The target is a TonB C-terminal domain-containing protein from Dyella, with this sequence: MAKDDLKHYQLALGQVATGATPREHPAPTYPPSLLDRQLPPHEVEARLIVDEAGKVTEVRIADEAQVDAETRLFDEAVRAAAMQWVFAPLHVSQWAADANGNTHQVGSEERPFSMDYVFRFAWKDGKPVADASASPHAPR

The starting binder is a 116-residue nanobody (VHH): EVQLVESGGGLVQPGRSLTLSCAASGFTFRFHFMGWYRQAPGKQRELVAAILFDITEYADSVKGRFTISRDNAKNSIYLQMNSLRPEDTALYYCAALLGEGKYTYWGQGTQVTVSS

Co-folded model of the target and the binder:
């Protein structure tokens, strides 16, 4: 549970997963209309929905229903960046044992999955910065 | 290569309208902040309007008079400028924020002069 709760997929008995790691993951752009306001640090929690080719197809943001104009700008900046993300595909191999107990691969496929990230906007040395890190929390 | 080409500037009387256009190429257009900036002689370049997806932001001095829009099929943004005033006189630049916002790319600018 704890080690795999950052990756939203399930495995059946005899399955092994590889991939589902980011390859291209640009950080969000700090919204230009907010640059002269020196806002405090801001975080956006998002669930990235990823297809079997490793491409992000949807970004779900936890707080987007009831937010002010500044928060909407940060949320949309996150969506714009995360929609450009590419992951190594989630590759699931099926394994079986023979009569001697030796294991071997009997199939494989690429599957869609989701990943949770926290995107942070802040200031460092007078410059706006933004980054992303994998979230240990499941979004609600 | 990133290219931004502005057009639509000119000399107009106060109270009249103009539409600026900017054609963009060399990047994935729809995922980046695009905007219009302006610079009057002796002043710093200032943001006029910005757009990302359907979210727009405006400088206070132009709210209610200017409208930014985008057409993803034409890789273009537009600035509809209504009720123009002499203080809107400036060189107007199209801008694209690339490299995670690290780099701003500029067009050559199009002059707008509002004078009686």
């Amino acid at each position: 549970m704890a080690k795999d709760d950052l990756k939203h997929y399930q495995l059946a008995l005899g399955q092994v997963a590889t991939g589902a790691t980011p390859r291209e993951h640009p950080a969000p752009t700090y919204p230009p209309s907010l640059l002269d306001r020196q806002l405090p640090p801001h975080e956006v929690e998002a669930r990235l929905i990823v297809d079997e080719a490793g491409k992000v197809t949807e970004v779900r943001i936890a707080d987007e229903a009831q937010v002010d104009a500044e928060t909407r700008l940060f949320d949309e900046a996150v969506r714009a960046a995360a929609m450009q993300w590419v992951f190594a595909p989630l590759h699931v191999s099926q394994w079986a044992a023979d009569a001697n107990g030796n294991t071997h691969q009997v199939g494989s496929e690429e599957r869609p999955f989701s990943m949770d990230y926290v995107f942070r906007f802040a200031w460092k040395d007078g410059k706006p910065v933004a980054d992303a890190s994998a979230s240990p929390h499941a979004p609600r | 290569e990133v290219q931004l080409v502005e057009s639509g500037g000119g000399l107009v009387q106060p109270g009249r309208s103009l539409t600026l256009s900017c054609a963009a190429s060399g990047f994935t257009f729809r995922f980046h902040f695009m905007g219009w900036y302006r610079q009057a002689p002796g002043k710093q370049r200032e943001l006029v309007a910005a757009i990302l997806f359907d979210i727009t932001e405006y400088a206070d001095s132009v709210k209610g008079r200017f409208t930014i829009s985008r057409d993803n099929a034409k890789n273009s943004i537009y600035l509809q400028m209504n009720s123009l005033r002499p203080e809107d006189t400036a060189l107007y630049y199209c801008a694209a924020l690339l490299g995670e916002g690290k780099y701003t790319y500029w067009g050559q600018g199009t002059q707008v002069t509002v004078s009686s």

The site has two parts. One is a proline-rich stretch of the target from P26 to R37, mostly loop with a short helical turn. The other is a helix face running from R72 to Q84, where the small A77 and A80 sit among the larger L73, E76, R79 and M83. The nanobody meets them with its three binding loops, CDR1, CDR2 and CDR3, and with framework residue L47. Numbering is sequential along each chain and does not follow an antibody scheme. All the structures and binding outcomes here are computed predictions, not measurements.

The first design is F53Y, in CDR2, where the binder's phenylalanine rests against target E76, R79 and A80. Predicted binding is far weaker than for the starting design. The model cannot place the variant with confidence, so there are no new contacts to read. Tyrosine adds only a hydroxyl, and one possibility is that this polar group loses contact with water without finding a partner.

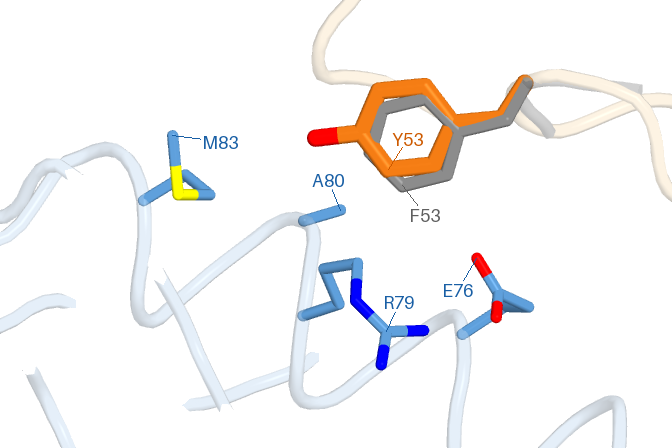
F53Y beside target E76, R79, A80 and M83, with the old side chain in gray, the new one in orange and target residues in blue. In every panel, a dashed line is a polar contact in that particular model; the description keeps to bonds found in a majority of the models.

E57K reverses the charge of a CDR2 glutamate that lies against target S33 and L73. The substitution is predicted to impair binding severely, and no reliable bound arrangement emerges. Target R37 is nearby, so repulsion between two positive side chains is a plausible cause.

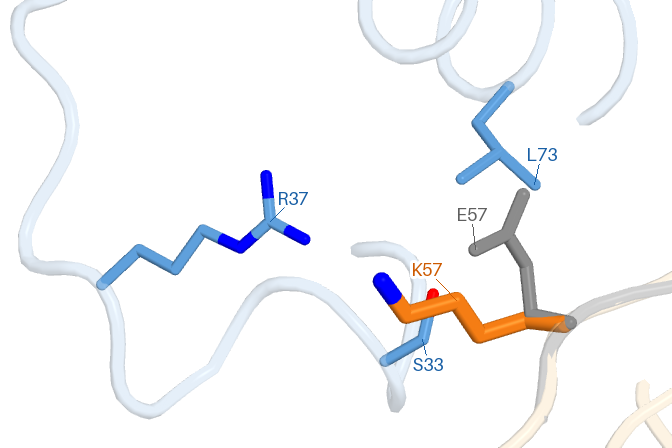
E57K laid onto the earlier design's pose, with target S33, R37 and L73.

In CDR3, L97R replaces a leucine that touches target T29 and P32. By the model, this design is much less likely to bind. Its position on the target is uncertain. A proline ring offers a nonpolar surface that suits leucine, and a long, charged arginine is probably hard to accommodate there.

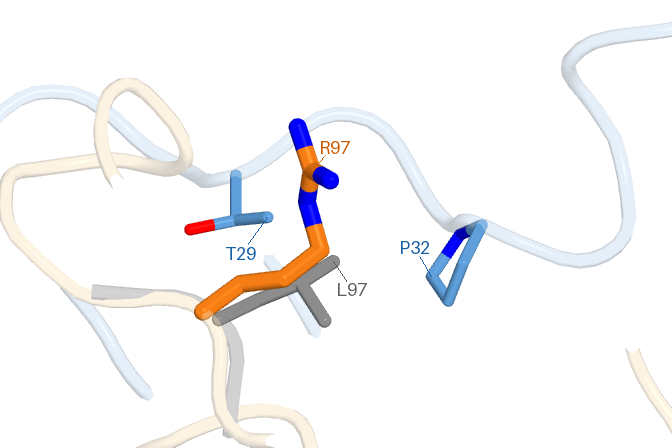
L97R superimposed on the earlier design's pose, next to target T29 and P32.

L52Y puts an aromatic ring where a CDR2 leucine meets E76, A77 and A80 of the target helix. It is expected to reduce affinity sharply, and it yields no trustworthy complex. The two alanines let the binder come close to the helix, which may leave too little room for tyrosine.

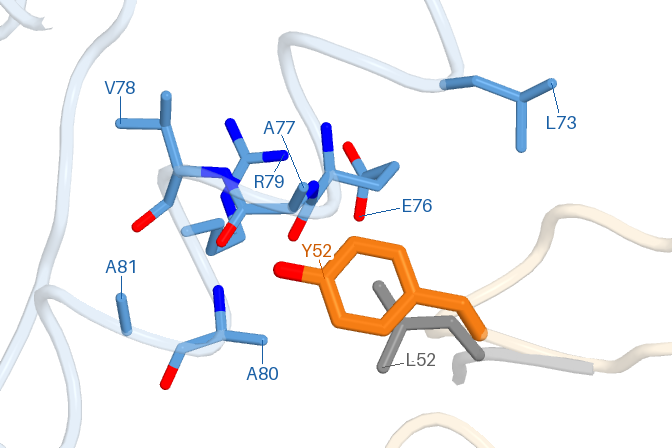
L52Y laid onto the earlier design's pose, among target residues including L73, E76, A77 and A80.

I55Y introduces the same ring further along CDR2, in place of an isoleucine that contacts target L73 and E76. Predicted binding falls a long way. The model does not settle on a binding geometry, so excess bulk against the helix is only a guess at the reason.

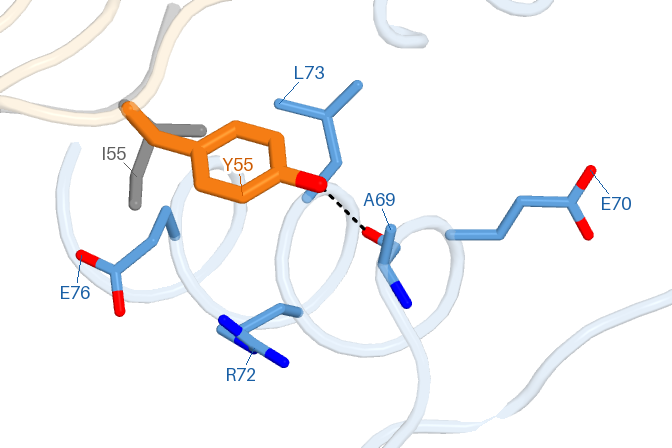
I55Y with target A69, E70, R72, L73 and E76.

L52M returns to the leucine over target E76, A77 and A80, this time with a nonpolar side chain of similar size. The substitution is predicted to diminish binding greatly. No dependable structure is available to explain why. Since methionine and tyrosine both fare poorly, the position may need a compact, branched shape as well as hydrophobicity.

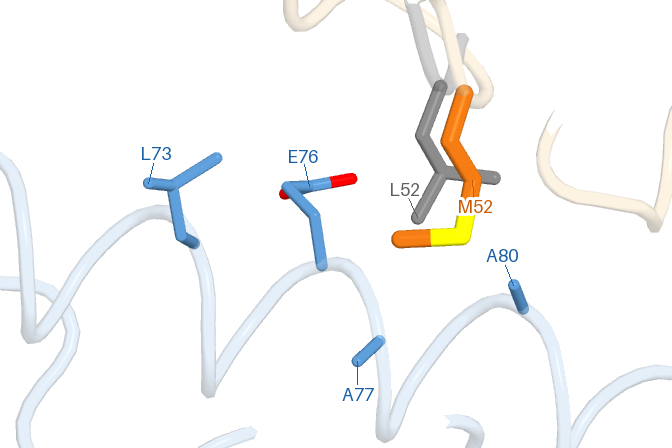
L52M facing target L73, E76, A77 and A80.

E57D keeps the negative charge beside target S33 and L73 but shortens the side chain by one carbon. Predicted binding is far stronger. The aspartate retains both contacts, and adds a hydrogen bond to target S33 and a salt bridge with target R37. The shorter chain likely holds its carboxylate where both partners can reach it, with less flexibility to lose on binding. Pairing with an arginine also fits the poor result for lysine here. E57D becomes the running best, and the designs that follow carry it.

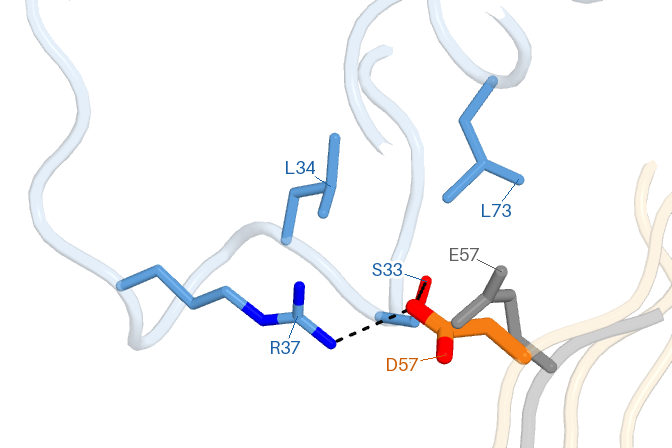
E57D with target S33, L34, R37 and L73.

L97A trims the CDR3 leucine on target T29 and P32 down to a methyl group. Compared with the running best, this is expected to reduce affinity by a large margin. Alanine only grazes those two residues, and two neighboring hydrogen bonds disappear: one from binder E100 to the backbone of target A27, and one from the backbone of binder G101 to target T29. Leucine seems both to cover the surface and to hold CDR3 in position, a job for which alanine may be too small and arginine too long and polar.

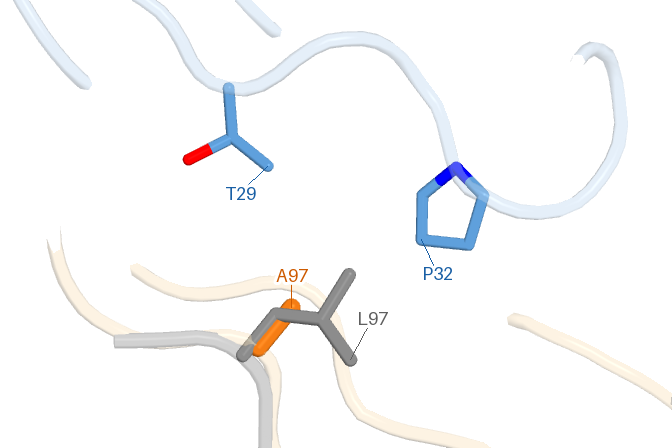
L97A opposite target T29 and P32.

E100V changes the CDR3 glutamate that lies along target P26 and A27 and hydrogen bonds to the A27 backbone. The model rates this design less likely to bind. Valine touches target T29 and V129 instead, and binder F33 picks up a contact with target L73, but the hydrogen bond to A27 is gone, as is the one from binder G101 to T29. The new nonpolar contacts apparently do not repay the lost polar ones.

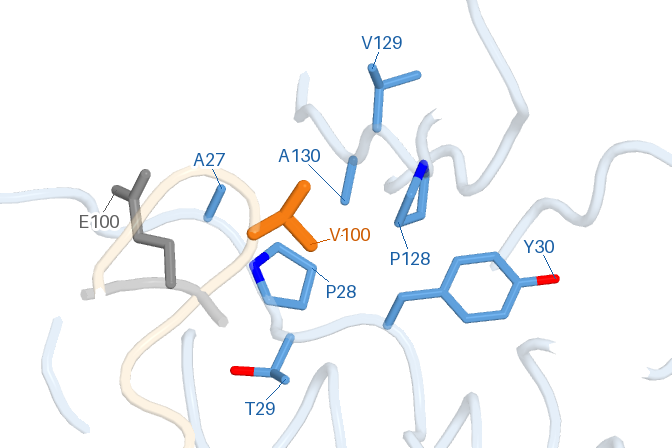
E100V with target A27 to Y30 and P128 to A130.

E100I tries a larger branched side chain in place of that same glutamate on target P26 and A27. Predicted binding is weaker than for the running best. Isoleucine merely brushes target P28, T29, Y30, P128 and A130. As with valine, binder F33 gains target L73 while both CDR3 hydrogen bonds are lost. Together, the two designs suggest that this stretch of target backbone is better served by a hydrogen-bonding partner than by hydrocarbon.

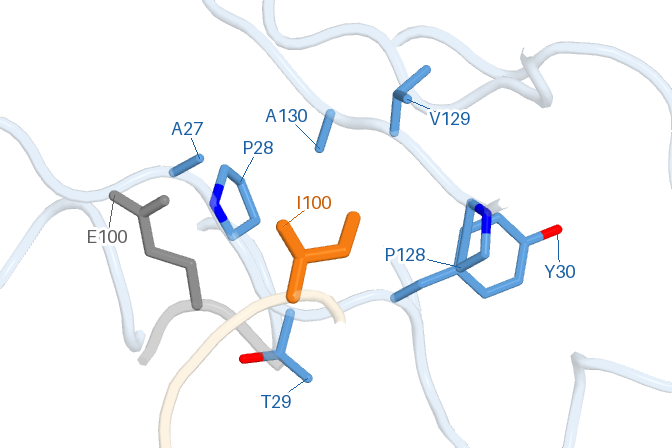
E100I with target A27 to Y30 and P128 to A130.

G101Q adds a side chain to the CDR3 glycine whose backbone hydrogen bonds to target T29. It is predicted to impair binding heavily. Glutamine does find partners, resting on target T29 and L35 and hydrogen bonding to the backbone of target Y30. However, the original bond to T29 is lost, and binder E100 no longer lies against target P26. This trade alone does not explain so large a drop. Glycine may permit a loop conformation that is costly for glutamine.

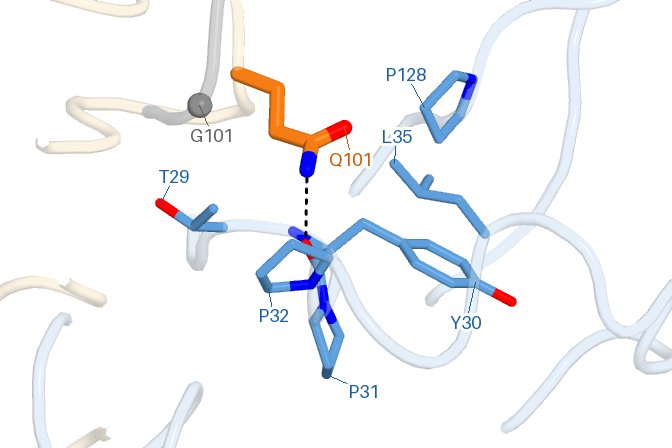
G101Q among target T29, Y30, P31, P32, L35 and P128.

L52I moves the branch point of the CDR2 leucine that covers target E76, A77 and A80. Predicted binding is essentially unchanged, and the running best keeps its leucine. Isoleucine holds on to E76 and A80 but not A77, while elsewhere binder K63 comes near the similarly charged target R37. The result fits a preference for compact, branched side chains, though tyrosine and methionine were tested without E57D, so the comparison is imperfect.

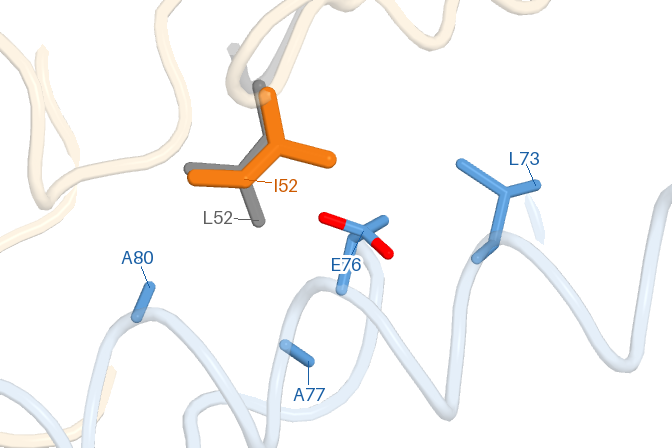
L52I against target L73, E76, A77 and A80.

F33L alters a CDR1 phenylalanine that spans both parts of the site, touching target T29, P31 and P32 on one side and A77 on the other. This design is far less likely to bind, according to the model, which finds no convincing way to dock it. Aromatic rings stack well against prolines, and leucine probably lacks the flat face and reach to bridge these surfaces.

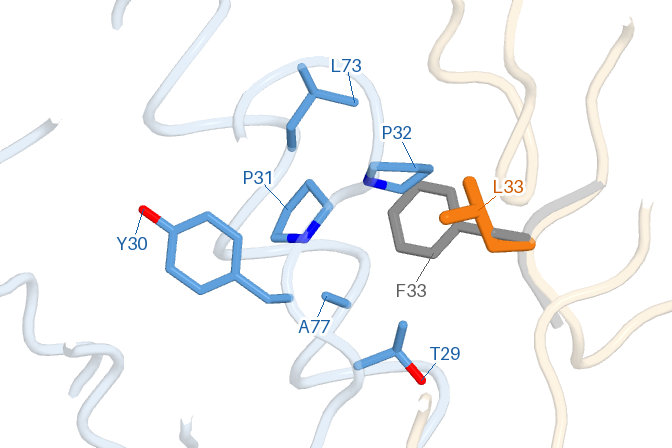
F33L laid onto the earlier design's pose, with target T29 to P32, L73 and A77.

I55Y is now made with E57D in place, again replacing the isoleucine on target L73 and E76. It is predicted to diminish binding relative to the running best. This time the complex can be read: tyrosine keeps E76 but exchanges L73 for target R72. The ring may be too large for the space isoleucine occupies. The milder penalty than before could reflect the extra anchoring from binder D57.

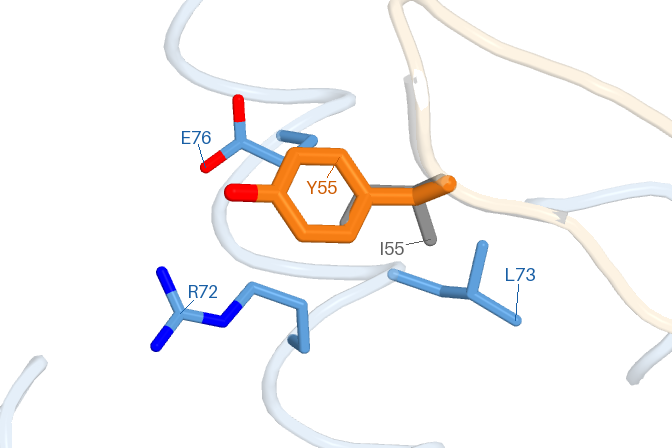
I55Y beside target R72, L73 and E76.

I55A takes that isoleucine, on target L73 and E76, in the opposite direction in size. The substitution is expected to enhance affinity. Alanine still touches both residues, so no new contact accounts for the gain. A methyl group may be all this spot needs, with anything larger crowding the helix, which would also fit both tyrosine results. I55A+E57D becomes the running best.

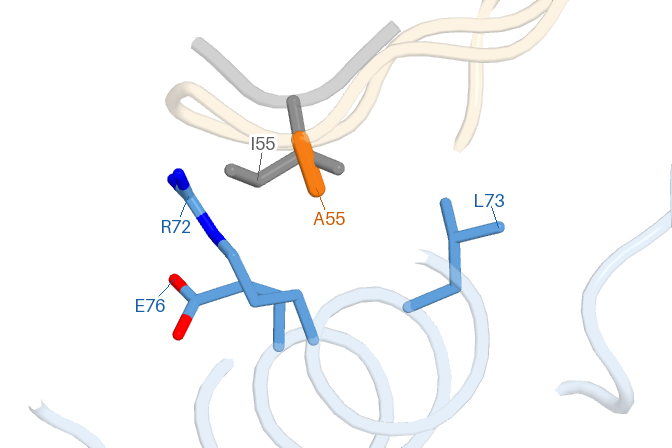
I55A beside target R72, L73 and E76.

On that background, H32F replaces a CDR1 histidine that makes only glancing contact with target Q84. Predicted binding stays about level, and the substitution is not kept. Phenylalanine's contact with Q84 is just as faint, suggesting that neither ring contributes much to the interface.

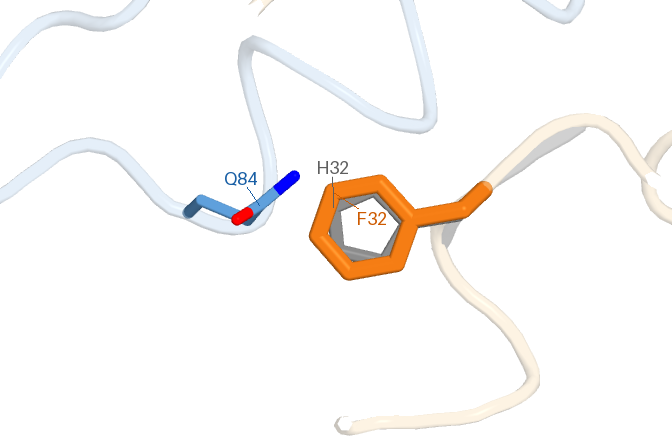
H32F near target Q84.

The best design overall is I55A+E57D, with a confidently modelled interface and far stronger predicted binding than the start. Its sequence is: EVQLVESGGGLVQPGRSLTLSCAASGFTFRFHFMGWYRQAPGKQRELVAAILFDATDYADSVKGRFTISRDNAKNSIYLQMNSLRPEDTALYYCAALLGEGKYTYWGQGTQVTVSS

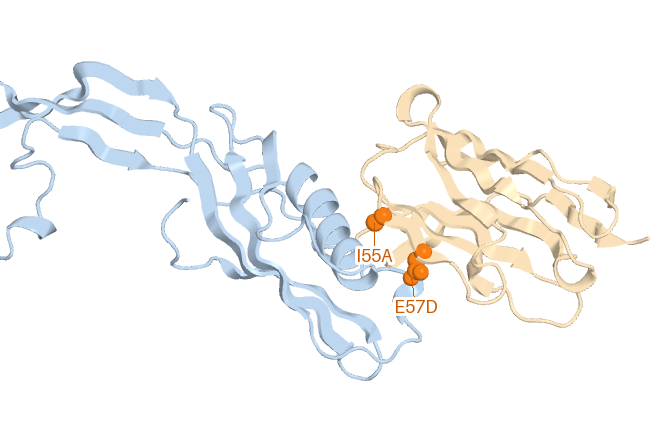
The whole final complex, with the target in pale blue, the binder in pale orange and the I55A+E57D side chains as orange spheres.

For this target, the predictions favor a closely fitted nonpolar center with a few well-placed polar contacts around it. Binder F33 bridges the proline-rich stretch and the helix, where its aromatic ring is preferred to leucine. Against the helix, the model favors phenylalanine over tyrosine at binder position 53, leucine or isoleucine at 52, and a small alanine at 55. Binder F31, on target M83 and Q84, and binder L47, on target S33, also form part of the interface, but their preferences are untested.

The largest predicted gain comes from aspartate at binder position 57, a short acid that engages target S33 and R37. In CDR3, the predictions favor leucine at 97, glutamate at 100 and glycine at 101, which together preserve the hydrogen bonds to target A27 and T29. They argue against a positive charge at 57 or 97, tyrosine along the helix, methionine at 52, alanine at 97, nonpolar replacements at 100 and glutamine at 101. Across the site, predicted binding appears to depend more on side chains of the fitting length and shape than on added bulk.